# Mutational analysis of a minibinder against an ArnR1-like protein

The starting design is a 67-residue, three-helix minibinder that sits against a largely helical surface of its target, an ArnR1-like winged helix-turn-helix domain-containing protein from Nitrososphaerota. All structures and binding effects described here come from computation rather than experiment.

Target sequence: MKYRSRTDIFASILQSANNPKGVGITTIMYKSFLSHYQLKKYLSIMLENDLIKLEAEEHLYKITEKGLRFLQLFSNINELIDTTKEYNI

Starting design: PPSKAEAAVLALDPDEATGPASPEERRIMARIFYLLVPLAEGVPGGEARRLRRELVSLMRELRRRRQ

The predicted pose of the binder on its target:
């Protein structure tokens, strides 16, 4: 079984919430493979750090501009690591 | 000492999503998040370059530990 880092999980949530209309919590649960309890803990951290916003009237989550930059940085660094060879010493 | 954000990430239960993780792996994961936040916010270019180098190093280290 492939385990995910915390940052992989944050990135997955951001990708799930990258919809112009916003997404509900159940959609994020399915796309990120998280329990409701676990997702609420991640969302709390992400809301506090302005990576995601909750549109309270519709109960929809949307990625913020800061969240998009967070996701882009994460993706760019992973690509860098994937494309650079590690040399045996 | 860890920032409020680092402490919050350290408190996350590793068994539900990340699987087993050593205390050092948990600290690396929290540190990665802590570095990504100010980089996403925006910081002066010299500081941004330093934080990015540390972030790359930590993400490489974490990947090595979890292979």
């Amino acid at each position: 079984m492939k385990y995910r880092s915390r940052t992989d999980i944050f990135a997955s949530i951001l990708q799930s919430a990258n919809n112009p209309k916003g997404v509900g919590i159940t959609t994020i649960m399915y796309k990120s493979f998280l329990s409701h309890y676990q997702l609420k803990k991640y969302l709390s951290i992400m809301l506090e750090n302005d990576l995601i916003k909750l549109e309270a009237e519709e109960h929809l989550y949307k990625i913020t501009e800061k969240g998009l930059r967070f996701l882009q940085l994460f993706s760019n660094i992973n690509e860098l690591i994937d494309t650079t060879k590690e040399y045996n010493i | 000492p860890p920032s409020k954000a680092e402490a919050a990430v350290l408190a996350l239960d590793p068994d539900e999503a990340t699987g087993p993780a050593s205390p050092e792996e948990r600290r690396i994961m929290a540190r990665i998040f802590y570095l990504l936040v100010p980089l996403a916010e925006g910081v002066p270019g010299g500081e941004a370059r330093r934080l990015r180098r540390e972030l790359v190093s930590l993400m490489r280290e974490l990947r090595r530990r979890r292979q």

The binder's first helix and the following loop cover the target around R6, Y42 and I45. Helix 2 sets F33, L36 and A40 against a mostly hydrophobic patch around target F70, while helix 3 follows the target from F74 to T84. Each mutant is made from, and compared with, the best design so far, called the incumbent.

## K4A

In silico, the K4A mutant's affinity declines sharply relative to the incumbent. K4, in helix 1, only grazes target E48, and alanine makes no lasting contact. Lost charge attraction may contribute, as may the packing lost elsewhere against target R6, I9 and L80.

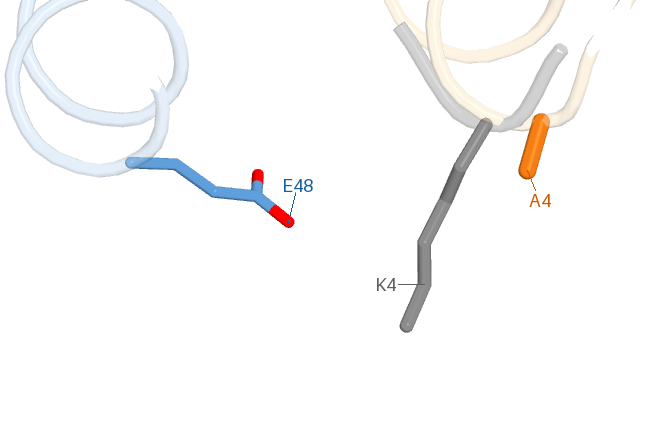
K4A beside target E48, with the old side chain in gray, the new one in orange and target residues in blue. These views use one predicted model apiece and draw its polar contacts as dashes; the text goes by what most predictions agree on, which may be fewer bonds.

## A40W

Judged against the incumbent, A40W confers greatly diminished predicted binding. A40, in helix 2, nestles against target K66, R69 and F70, and its backbone hydrogen-bonds to R69. The mutant cannot be placed reliably, which suggests that this site has no room for an indole ring.

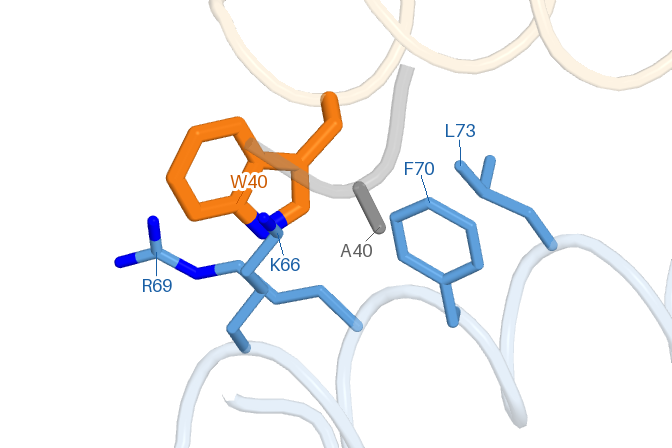
A40W with target K66, R69, F70 and L73.

## L62I

As a result of L62I, modelled affinity is essentially neither gained nor lost, and the incumbent stays. L62, in helix 3, merely brushes target S5, and isoleucine finds no stable partner. This peripheral position appears to accept either isomer.

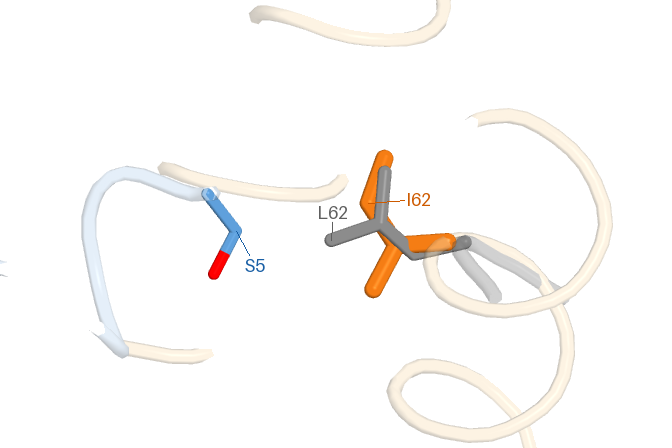
L62I near target S5.

## E16A

For the E16A mutant, we would expect binding to be much weaker than the incumbent's. Loop residue E16 makes only marginal contact with target Q38, yet alanine leaves the binding mode uncertain. The contacts do not explain so large an effect.

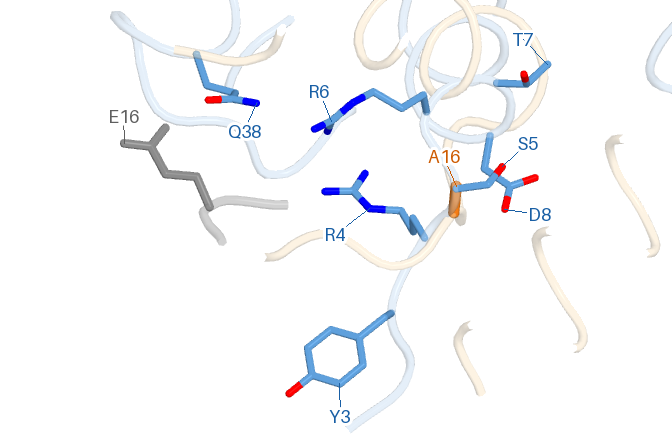
E16A, laid onto the earlier design's pose, with target Y3 through D8 and Q38.

## P14D

In silico, the P14D mutant's affinity improves over the incumbent. Where the loop proline hardly reaches target R6, aspartate lies against R6 and Y42, forming a salt bridge to the arginine and a hydrogen bond to the tyrosine. A carboxylate suits both partners, which plausibly accounts for the gain. P14D is carried forward.

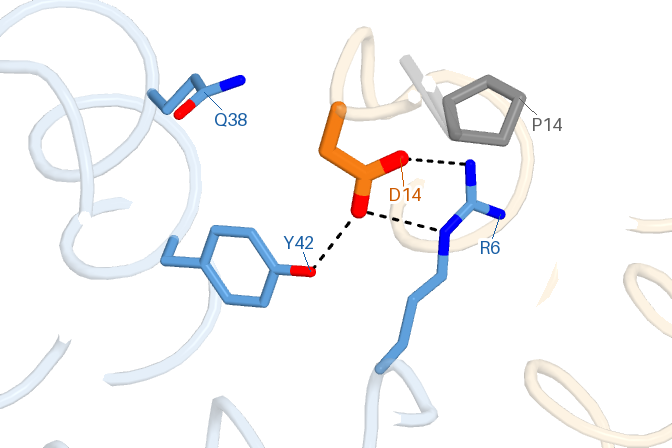
P14D with target R6, Q38 and Y42.

## D15P

Judged against the new incumbent, D15P confers diminished computed binding. Loop residue D15 has no persistent partner, whereas proline rests on target I9 and L34. Helix 3, however, loses contacts with target I81 and T84. Proline's constraint on the backbone may cost more than its packing returns.

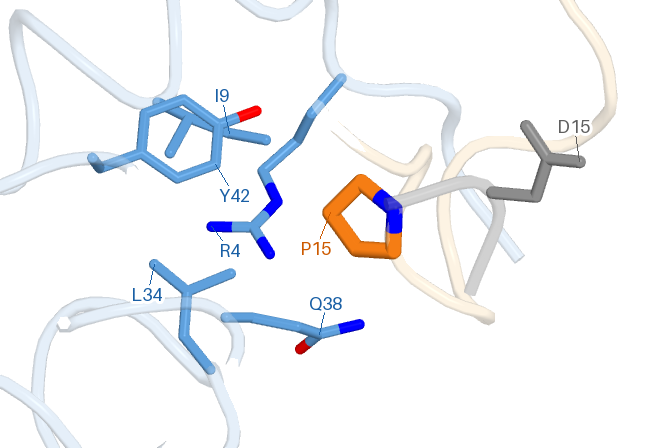
D15P with target R4, I9, L34, Q38 and Y42.

## A40W in the P14D background

As a result of A40W, much predicted affinity is again lost. Alanine's close fit against target K66, R69 and F70 gives way to an ill-defined complex, so the apparent size limit holds with either loop sequence.

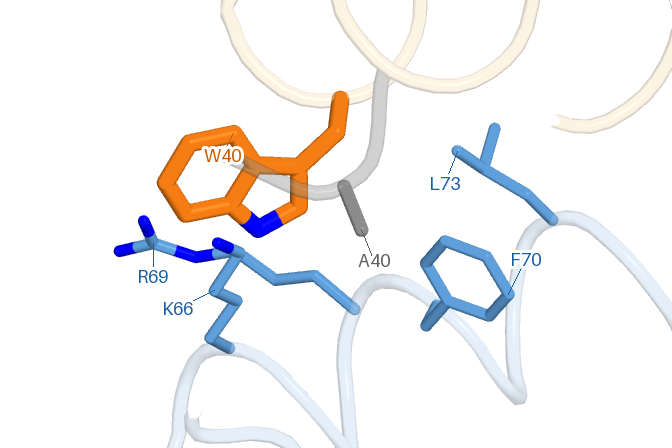
A40W beside target K66, R69, F70 and L73.

## R60I

For the R60I mutant, we would expect binding on par with the incumbent's, and the mutation is not adopted. Isoleucine preserves this helix 3 position's packing against target I81 but gives up the hydrogen bond to T84, which therefore seems dispensable.

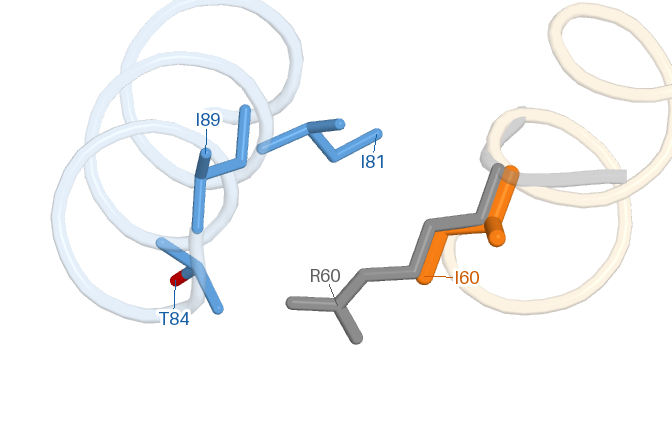
R60I with target I81, T84 and I89.

## F33R

In silico, the F33R mutant's affinity falls far below the incumbent's. F33 projects from helix 2 into a pocket lined by target F10, I45, N49, L51 and F70. With arginine, no dependable arrangement emerges, probably because burying a charge among mostly nonpolar side chains is costly.

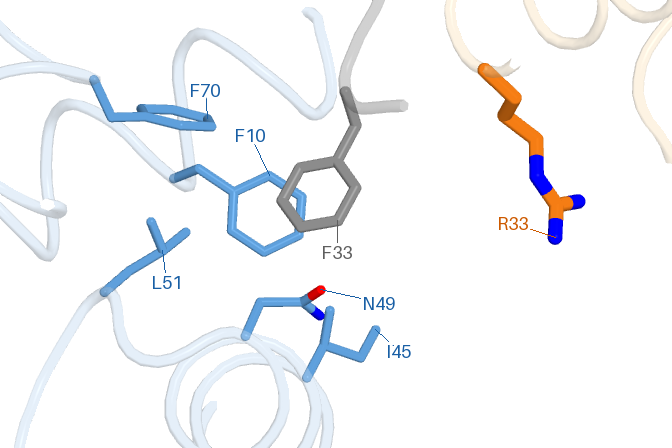
F33R, laid onto the earlier design's pose, with target F10, I45, N49, L51 and F70.

## E41P

Judged against the incumbent, E41P confers much poorer modelled binding. Proline still touches target K66 but cannot form glutamate's salt bridge, and binder A40 loses its backbone hydrogen bond to target R69. Both the missing charge and a distortion of helix 2 could be responsible.

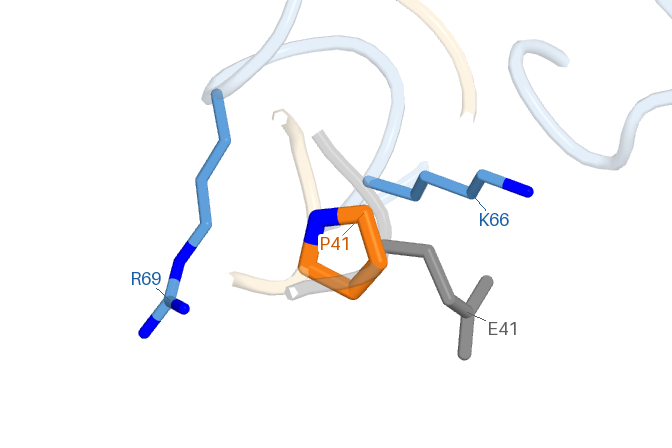
E41P with target K66 and R69.

## D14Y

As a result of D14Y, some computed affinity is lost. Tyrosine only skims target R6, forfeiting the salt bridge and the hydrogen bond to target Y42. A new backbone hydrogen bond between binder A17 and target R4 apparently fails to compensate, supporting the value of a carboxylate here.

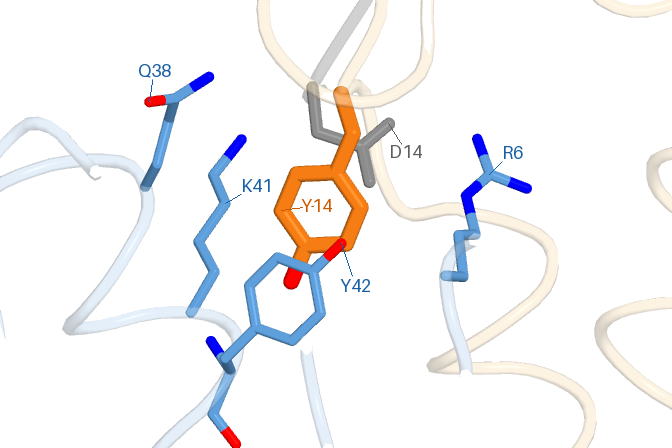
D14Y with target R6, Q38, K41 and Y42.

## G19L

For the G19L mutant, we would expect weaker binding than the incumbent's. Leucine settles against target Y3, which the loop glycine scarcely meets, but binder V9 and D14 lose hydrogen bonds to target R6 and Y42, respectively. The loop may depend on glycine's conformational freedom.

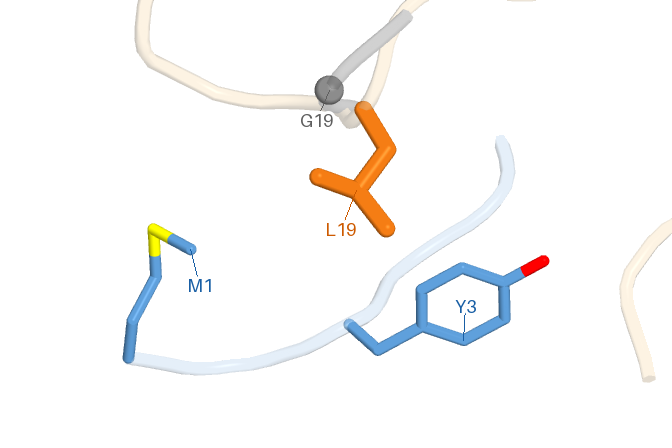
G19L with target M1 and Y3.

## R66L

In silico, the R66L mutant's affinity declines relative to the incumbent. This helix 3 position trades faint contact with target Y3 and R4 for equally faint contact with S5. The binder loop also changes partners, leaving target Y42 at position 14, but no clear cause emerges.

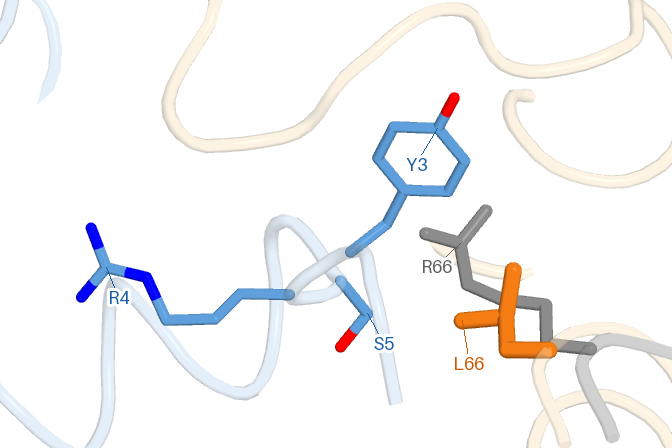
R66L with target Y3, R4 and S5.

## L36W

Judged against the incumbent, L36W confers severely diminished predicted binding. Tryptophan retains this helix 2 position's contacts with target F70, L73 and F74, reaches T7 and hydrogen-bonds to the F70 backbone. Contacts shift as far away as the binder loop, suggesting that the extra bulk disturbs how the whole binder sits.

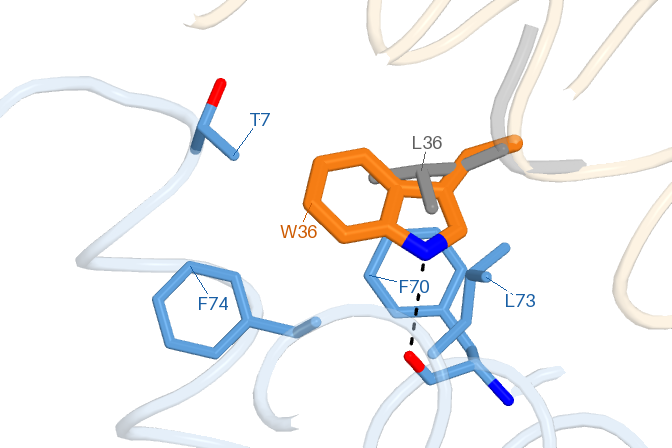
L36W with target T7, F70, L73 and F74.

## R60L

As a result of R60L, modelled affinity is little changed, and the incumbent is retained. Like isoleucine, leucine stays against target I81 without bonding to T84. Nonpolar contact seems sufficient at this position.

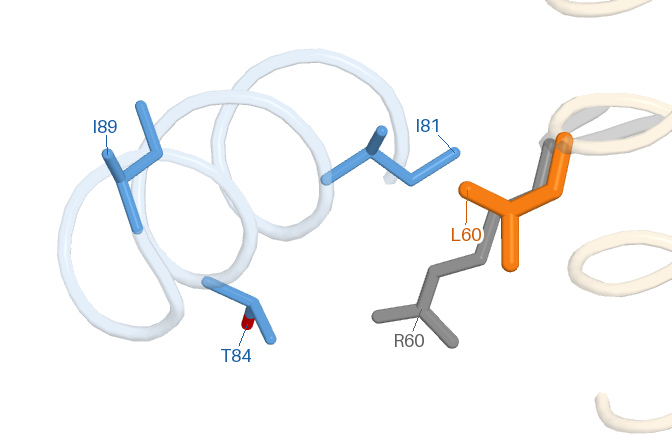
R60L with target I81, T84 and I89.

## T18Q

For the T18Q mutant, we would expect binding to be weaker than the incumbent's. The loop threonine leans on target R6, whereas glutamine turns to R4, and binder D14 parts from target Y42. The short, branched side chain may fit better beside the target's R6.

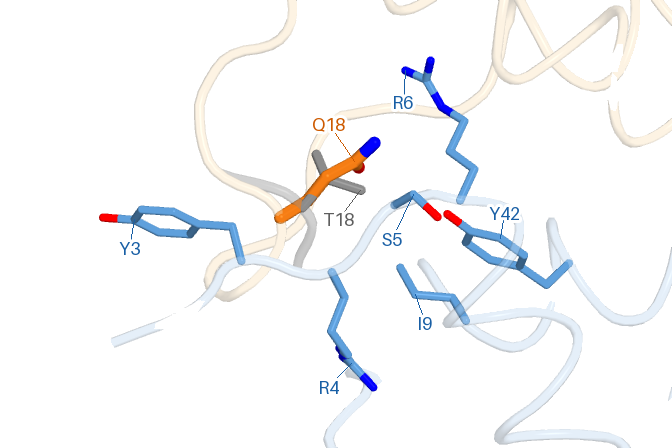
T18Q with target Y3 through R6, I9 and Y42.

## M59N

In silico, the M59N mutant's affinity drops steeply relative to the incumbent. M59, in helix 3, spans target F74, I77 and I81, while asparagine reaches only I77. A short polar amide is probably a poor cover for this hydrophobic surface.

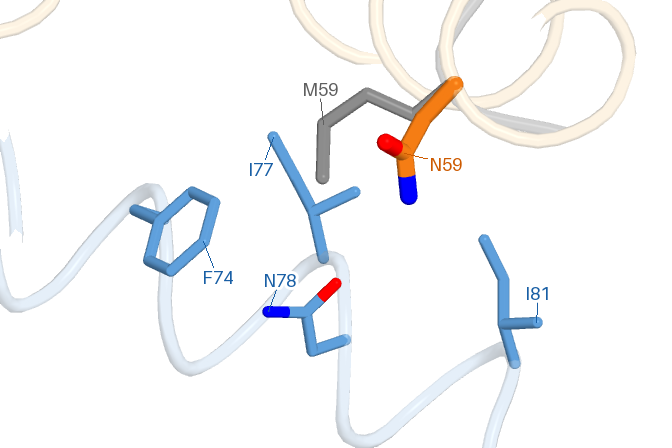
M59N with target F74, I77, N78 and I81.

## M29E

Judged against the incumbent, M29E confers improved predicted binding and is carried forward. At this helix 2 position, glutamate keeps methionine's packing against target S5 and R6, adding a salt bridge to R6 and a hydrogen bond to its backbone. These polar interactions likely explain the gain. Binder D14 loses its packing against target R6 and its hydrogen bond to Y42 here too, so those losses alone are unlikely to explain the earlier declines.

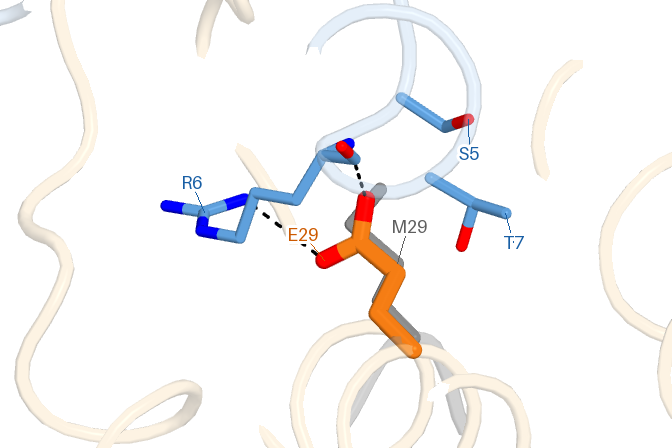
M29E with target S5, R6 and T7.

## The resulting design and the target's preferences

The best design is P14D+M29E, whose predicted binding is far stronger than the starting design's and whose interface is modelled with confidence.

Final design: PPSKAEAAVLALDDDEATGPASPEERRIEARIFYLLVPLAEGVPGGEARRLRRELVSLMRELRRRRQ

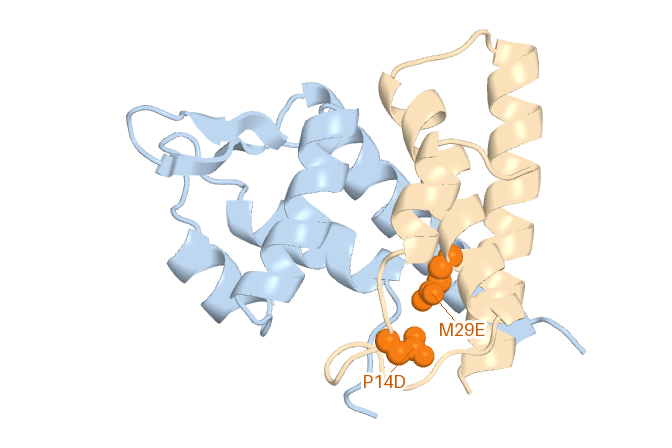
The whole final complex, with the target in pale blue, the binder in pale orange and the P14D+M29E side chains as orange spheres.

The predictions favor acidic side chains around target R6, which forms salt bridges with both D14 and E29 of the final binder. They also favor keeping binder E41 opposite target K66, and binder K4, which in the final complex forms a salt bridge with target E48.

The hydrophobic part of the interface calls for nonpolar side chains of matched size: binder F33 in the pocket between target F10 and F70, L36 against target F70 and L73, a small A40 beside target R69, and M59 over target F74 and I77. The substitutions to avoid there are arginine at 33, asparagine at 59 and tryptophan at 36 or 40.

In the binder loop, the predictions favor retaining D15, E16, T18 and G19, and in helix 3 R66, although contacts explain these preferences less well. Proline is disfavored at binder positions 15 and 41, whereas 60 tolerates isoleucine or leucine and 62 tolerates isoleucine. Overall, this target is predicted to reward complementary charge around a closely fitted hydrophobic core more than added bulk.